# A minibinder at the surface of DinB

The starting design is a 63-residue minibinder directed against the damage-inducible protein DinB from Balneolaceae.

Target sequence: MKKCKGVLLSILVVLCWIQPLQAQETNNFKDQFNGHFDYASRVLALAEAMPAEKYSWRPDDGVMSVEEVYTHIARYNYYYLESSFGIPAPDDVDVENIESITGKEKVVDILKRSIEHVKGAIEEMPDSKLQEETQMYGNTVNGQAVLLQLITHKSEHVGQSIAYARMNGIVPPWNR

Starting binder sequence: SRNVDYSDFEAFFNVLDDSENDPKFYIIFFKEEDDKLKFYVQDGDGDVSEISQEEAIEYFKLL

Here is the predicted structure of the unmutated complex.
């Protein structure tokens, strides 16, 4: 009786301290991804604030224009999910030609749709996909590495978009 | 030339220059100061330099 109670208590303490490793680590990464992705998605508010007449502006030849940066972000929101996870874009989205879309209304629409597509894909993604091997740019990586690349690539172009806005005298909405 | 406090800046972005045998990474960052947009570059050694807007645009070509 005394030894059984002591063993049961020790088992309960161990179970409390050893949480399921797989569940906690998997949930923590998706939460961190969502937080970073939501922050980088502030570029949508910038695109909405950017005047339509500035959408074709570029700082120099050989550099993407304002709208090309936004559509480039949108393209790669779809690209990594399809290329590395086999998650297709919606049938009415031609991923390879997204960067040919011009004009504020259409560009804001595809940017917004691409952001919502990533959010939905992460919500539906089985946690096992984070550790599964896949391909990215001809290299074997895991799903976590692909998602980190998606965020890193997006954040670089968000910085570029902010610089473009400032070069045109546009203050980002979150800096007003 | 120690650590840069990037929180003092509007935004920053990494740039890879792999045009030579030895790829080089740069961090471009900027802020508005006295109603002027100012750009900076940090190289792989951590050295920070103020650069012109024209020079910053050349780094944009690598994105």
């Amino acid at each position: 009786m005394k030894k059984c109670k002591g063993v049961l208590l020790s088992i309960l303490v161990v179970l409390c301290w050893i949480q399921p490793l797989q569940a906690q680590e998997t949930n923590n990464f998706k939460d961190q991804f969502n937080g970073h992705f939501d922050y980088a998605s502030r570029v949508l508010a910038l695109a909405e604030a950017m005047p339509a007449e500035k959408y074709s502006w570029r700082p120099d030849d050989g550099v993407m224009s304002v709208e090309e940066v936004y559509t480039h972000i949108a393209r790669y929101n779809y690209y990594y999910l399809e290329s590395s996870f086999g998650i297709p874009a919606p049938d009415d989205v031609d991923v390879e030609n997204i960067e040919s879309i011009t004009g504020k209304e259409k560009v804001v629409d595809i940017l917004k749709r691409s952001i919502e597509h990533v959010k939905g894909a992460i919500e539906e993604m089985p946690d096992s996909k984070l550790q599964e091997e896949t391909q990215m740019y001809g290299n074997t990586v895991n799903g976590q590495a692909v998602l980190l690349q998606l965020i890193t690539h997006k954040s670089e172009h968000v910085g570029q978009s902010i610089a473009y806005a400032r070069m045109n005298g546009i203050v980002p909405p979150w800096n007003r | 030339s120690r650590n840069v406090d990037y929180s003092d800046f509007e935004a920053f972005f990494n740039v890879l220059d792999d045009s030579e045998n030895d790829p080089k990474f740069y961090i471009i960052f900027f802020k508005e100061e006295d109603d002027k947009l100012k750009f900076y570059v940090q190289d792989g050694d951590g050295d920070v330099s103020e650069i012109s807007q024209e020079e910053a645009i050349e780094y944009f070509k690598l994105l």

The binder lays three strands and a helix against a helical stretch of DinB, from Glu156 to Met167, and a neighbouring loop containing Asp60. From the strands, Glu10 and Glu32 form salt bridges with target Arg166, while Phe13, Phe30, Leu37 and Phe39 pack along the helical stretch. The binder's helix reaches both target Met167 and the loop.

All structures and outcomes here are computed, and none has been measured experimentally. Each mutant is made from, and compared with, the best design so far, called the baseline.

## Phe30 to Tyr

Binder Phe30, on the second strand, packs against target Ile162 and Ala163. With tyrosine here, modelled binding drops. The mutant has no reliable pose, so one can only infer that the added hydroxyl is hard to accommodate against this nonpolar patch.

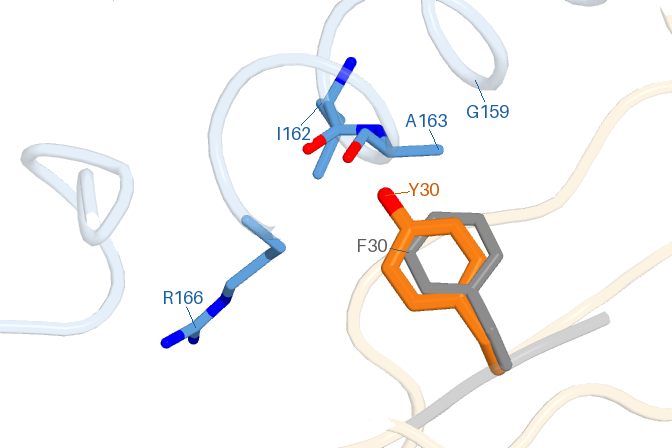
Phe30 to Tyr beside target Gly159, Ile162, Ala163 and Arg166, with the old side chain gray, the new one orange and target residues blue. Dashes in these pictures mark polar contacts in a single prediction; the text goes by what most predictions agree on, which may be fewer bonds.

## Glu58 to Asp

Glu58, in the binder's helix, lies near the like charge of target Asp60. The aspartate mutant is expected to bind on a par with the baseline, which is retained. The shorter side chain remains close to Asp60, so any repulsion presumably persists.

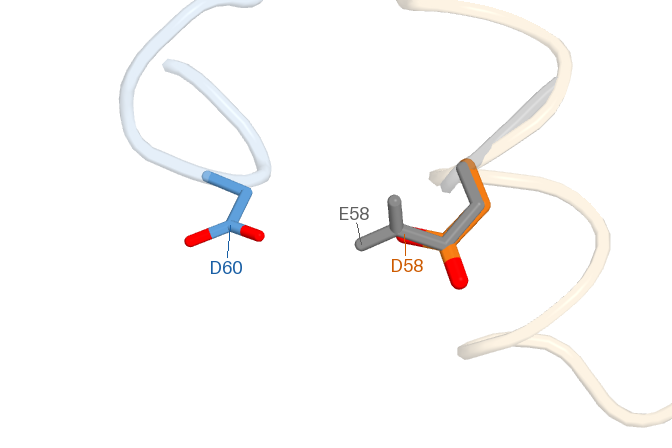
Glu58 to Asp beside target Asp60.

## Glu10 to Ala

On the binder's first strand, Glu10 packs against target Ile162 and Arg166 and pairs with the arginine's charge. Relative to the baseline, the alanine mutant is predicted to bind worse. Its placement becomes uncertain, plausibly because a methyl group supplies neither the charge nor the reach of glutamate.

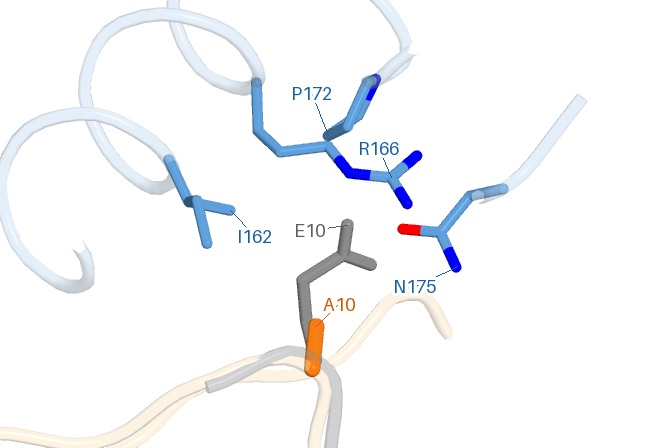
Glu10 to Ala with target Ile162, Arg166, Pro172 and Asn175.

## Glu10 to Leu and Glu32 to Lys

Both binder glutamates, on the first and second strands, form salt bridges with target Arg166, and Glu10 also touches Ile162. Together, these changes weaken the predicted interaction. No dependable pose emerges. Removing both acids and placing a positive charge near the arginine is probably unfavorable, although the two effects cannot be separated.

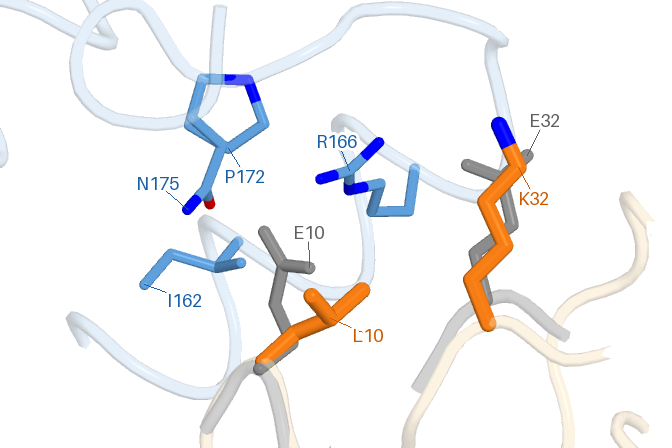
Glu10 to Leu and Glu32 to Lys, overlaid on the earlier pose, with target Ile162, Arg166, Pro172 and Asn175.

## Phe30 to Leu

Leucine replaces the binder ring that rests on target Ile162 and Ala163. The prediction suggests little effect on affinity, and the baseline stands. Leu30 keeps Ala163 and exchanges Ile162 for Arg166, implying that the position does not require an aromatic ring.

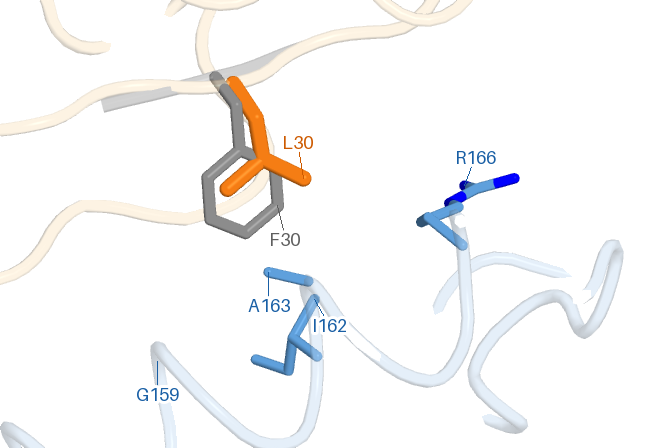
Phe30 to Leu among target Gly159, Ile162, Ala163 and Arg166.

## Glu32 to Met

Binder Glu32 meets the target through its salt bridge with Arg166. Carrying methionine instead, the binder is predicted to bind better, and this mutant becomes the baseline. Met32 packs against the same arginine. With Glu10 still available to pair with the charge, a flexible nonpolar chain along the arginine may be worth more than another acid.

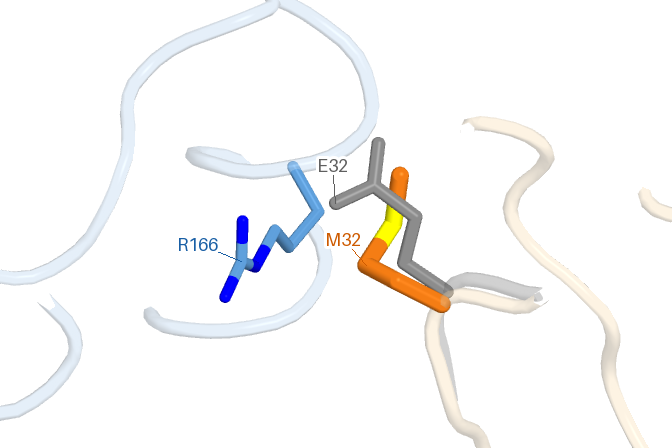
Glu32 to Met beside target Arg166.

## Leu37 to Phe

Leu37, on the binder's third strand, packs against target Arg166 and Met167. With phenylalanine, computed binding falls sharply. The ring touches Ala163 and Arg166 but loses Met167, suggesting that it is too large or rigid to settle where leucine fits.

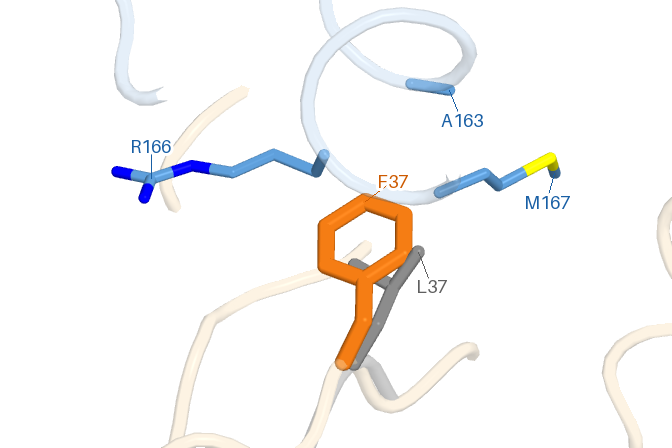
Leu37 to Phe with target Ala163, Arg166 and Met167.

## Asn14 to Pro and Phe30 to His

Asn14, on the binder's first strand, only grazes target Glu156, while Phe30 rests on Ile162 and Ala163. The double mutant is expected to bind more strongly, and both changes join Met32 in the baseline.

Pro14 packs against Glu156, and His30 preserves the contacts of the larger ring. Binder Glu10 also gains packing against target Pro172 and a hydrogen bond to Asn175. The strands may be seated more snugly, but neither change can be credited alone.

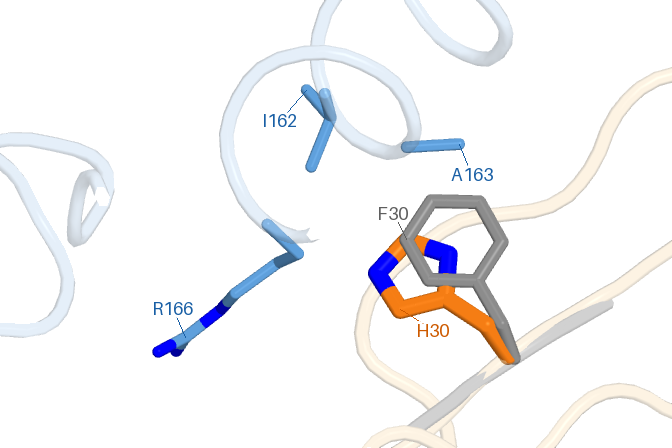
Phe30 to His with target Ile162, Ala163 and Arg166, the old binder overlaid on the new pose.

## Glu10 to Asp

Binder Glu10 now touches target Ile162 and Pro172, pairs with Arg166 and hydrogen-bonds to Asn175. Against the baseline, aspartate gives poorer predicted binding.

Asp10 makes no persistent contact, and binder Ala11 and Phe13 lose target Ile162 and Gln160, respectively. Binder Phe39 and Phe60 gain target Ala163, and His30 hydrogen-bonds to the backbone of target Gly159, apparently without compensating. Since the charge is unchanged, glutamate's length seems to matter.

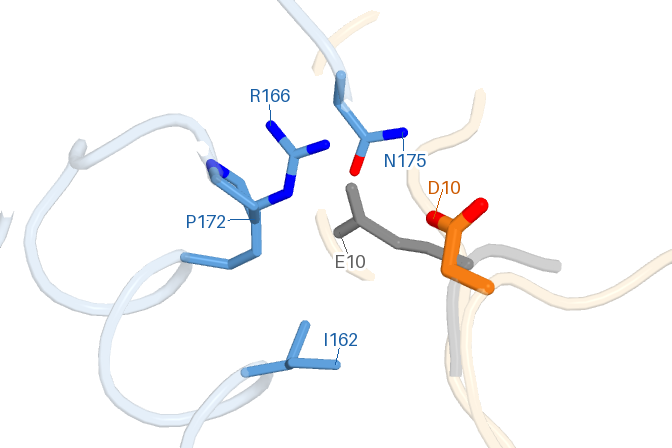
Glu10 to Asp with target Ile162, Arg166, Pro172 and Asn175.

## Asp18 to Lys

Asp18 occupies a binder loop and has no lasting contact with DinB. Reversing its charge leaves the predicted interaction much as it was, and the change is not kept. Lys18 likewise finds no steady partner, which probably explains the indifference.

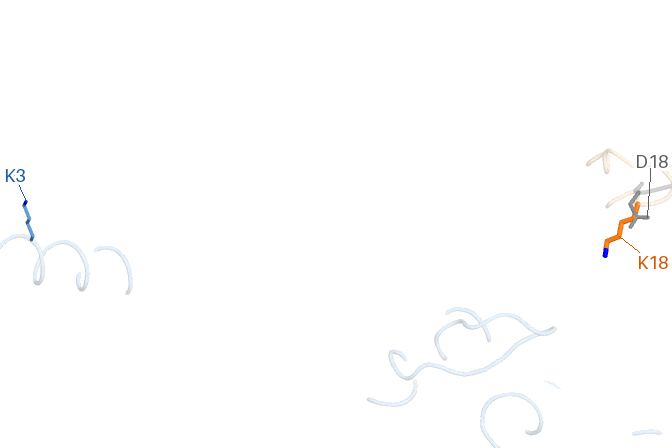
Asp18 to Lys with target Lys3.

## Leu63 to Thr

The binder's last residue, Leu63, packs against target Gln160. For threonine, the model signals a loss of affinity. Thr63 only brushes the glutamine, suggesting that the shorter, more polar side chain covers it poorly.

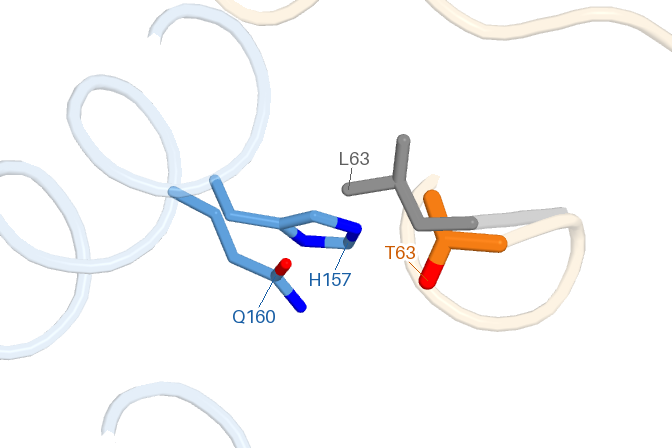
Leu63 to Thr near target His157 and Gln160.

## Gln53 to Asn

Gln53, in the binder's helix, leans on target Met167. With asparagine, the binder is predicted to bind less well than the baseline. Asn53 loses steady contact, although binder Phe39 gains target Ala163. Shortened by a methylene, the side chain apparently cannot reach the methionine.

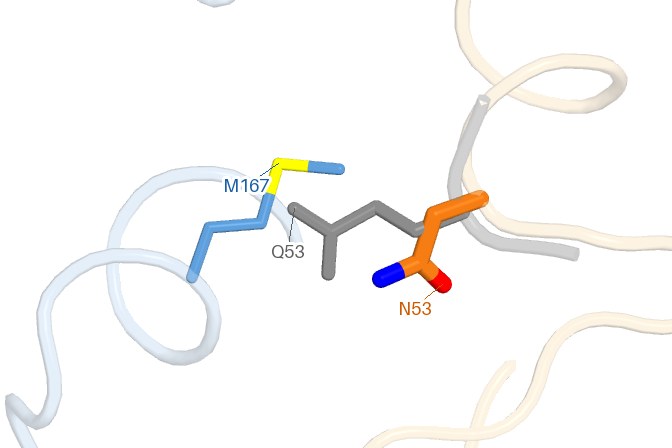
Gln53 to Asn beside target Met167.

## Phe60 to Met

Near the end of the binder's helix, Phe60 packs against target Val63, Tyr164 and Met167. On substituting methionine, modelled binding rises, and the change is carried forward. Met60 retains these partners and adds target Pro59. A flexible chain may follow the groove between the target's loop and helix better than a flat ring does.

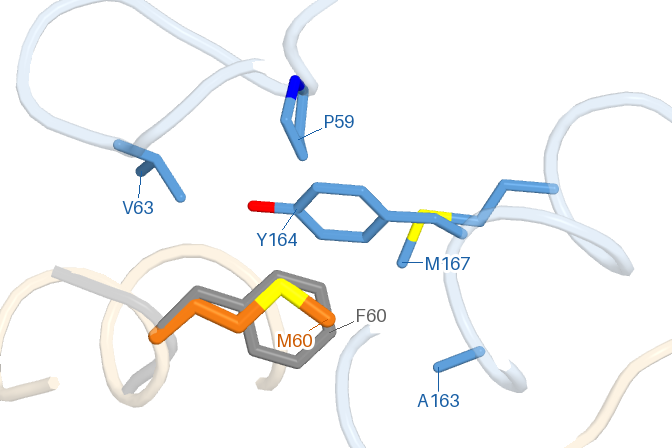
Phe60 to Met among target Pro59, Val63, Ala163, Tyr164 and Met167.

## Asp22 to Glu

Asp22 is a binder loop residue with no consistent partner on the target. The glutamate mutant is expected to match the baseline in binding and is not adopted. Glu22 also stays clear of DinB, so its extra length presumably has nothing to act on.

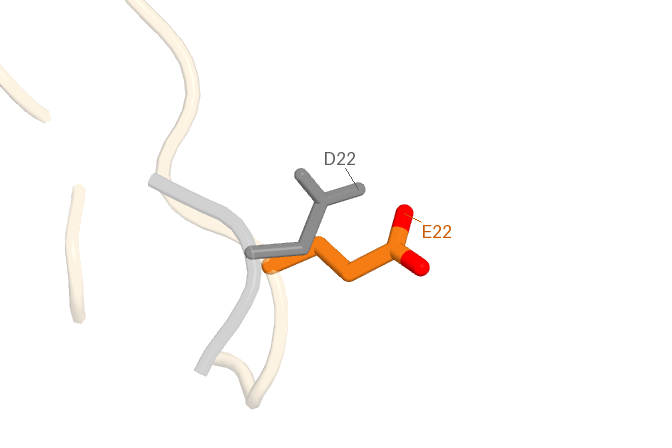
Asp22 to Glu, with the old binder overlaid on the new pose and no target residue close enough to draw.

## Phe12 to Leu and Leu16 to Glu

Both positions belong to the binder's first strand, where Phe12 lightly touches target Gly159 and Leu16 makes no regular contact. Compared with the baseline, this mutant is predicted to bind far worse.

Leu12 grazes target Glu156, and Glu16 remains out of contact. However, binder Glu10 loses its packing against target Arg166 and Pro172 and its hydrogen bond to Asn175. The original hydrophobic residues may help hold the strand in position, though either change could be responsible.

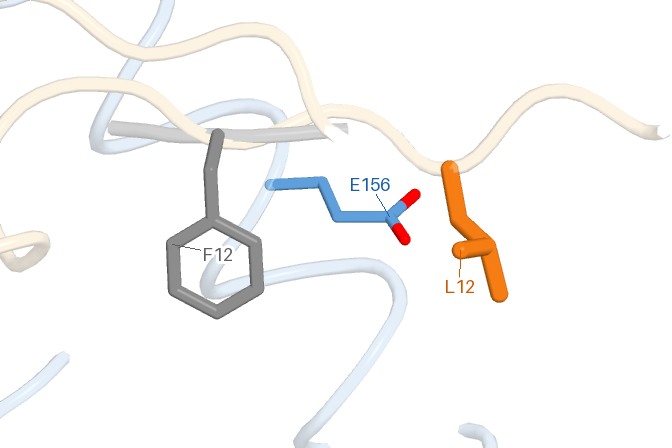
Phe12 to Leu near target Glu156, with the old binder overlaid on the new pose.

## Phe39 to Met and Leu63 to Phe

Binder Phe39, on the third strand, packs against target Met167, and the terminal Leu63 against Gln160. These changes together greatly weaken the predicted interaction.

Met39 keeps Met167, while Phe63 spreads over target Met64, His157 and Gln160. Binder Ala11 gains target Gly159, and Glu10 loses Pro172. These contacts do not explain so large a decline, and neither change is tested alone.

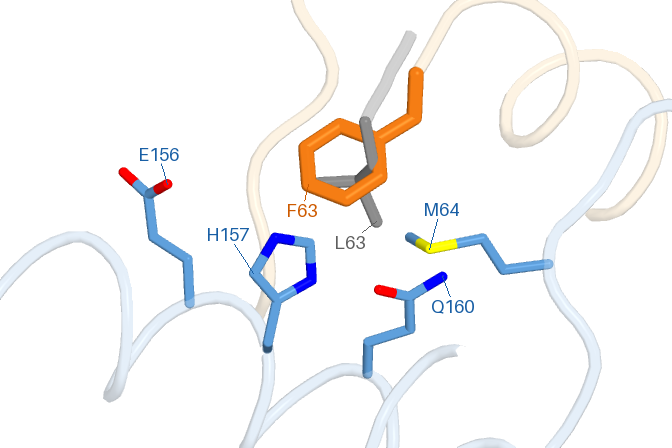
Leu63 to Phe with target Met64, Glu156, His157 and Gln160.

## Asp35 to Gly

Asp35 lies in the loop between the binder's second and third strands, without stable contact with DinB. The model indicates essentially unchanged affinity for glycine, so the baseline is retained. Gly35 is similarly uninvolved, and the loop seems to tolerate the added flexibility.

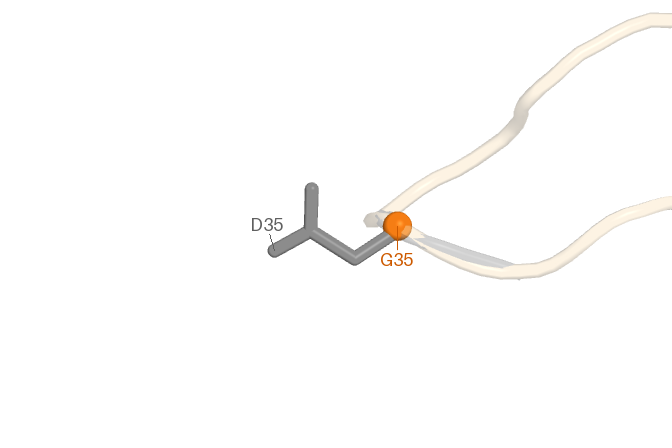
Asp35 to Gly, with no target residue close enough to draw.

## What the predictions favor at this site

The best design overall carries Asn14 to Pro, Phe30 to His, Glu32 to Met and Phe60 to Met. Its interface is modelled with confidence, and it is predicted to bind far better than the starting design.

Final binder sequence: SRNVDYSDFEAFFPVLDDSENDPKFYIIFHKMEDDKLKFYVQDGDGDVSEISQEEAIEYMKLL

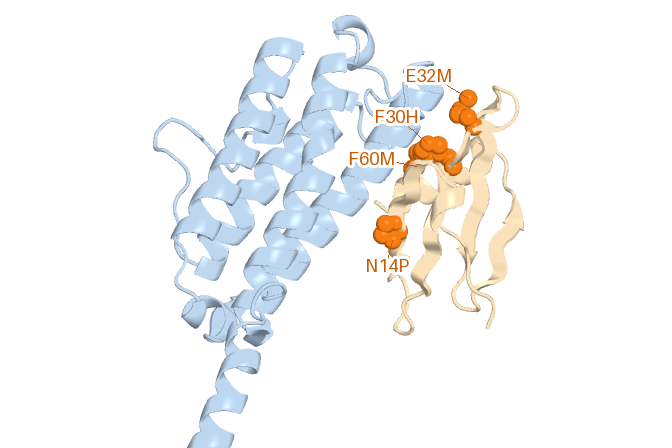
The final complex, with the target pale blue, the binder pale orange and side chains that differ from the start as orange spheres.

Around target Arg166, the predictions favor glutamate at binder position 10, which supplies both charge and the reach to Pro172 and Asn175, together with methionine at position 32. Target Met167 is best served, among the residues tried, by binder Leu37 and Gln53, with Phe39 alongside and a flexible Met60 extending to the target's Pro59 loop. Against target Ile162 and Ala163, position 30 accepts phenylalanine or leucine, and histidine is favored in combination with Pro14, which packs on target Glu156. Leucine suits the binder's terminus against target Gln160.

The predictions argue against shortening binder residues 10, 53 or 63, and against tyrosine at 30 or phenylalanine at 37. They also disfavor the paired changes at 10 and 32, at 12 and 16, and at 39 and 63. Binder loop positions 18, 22 and 35 tolerate the changes tried, as does position 58, but the predicted gains come from a closer fit where the binder already meets DinB.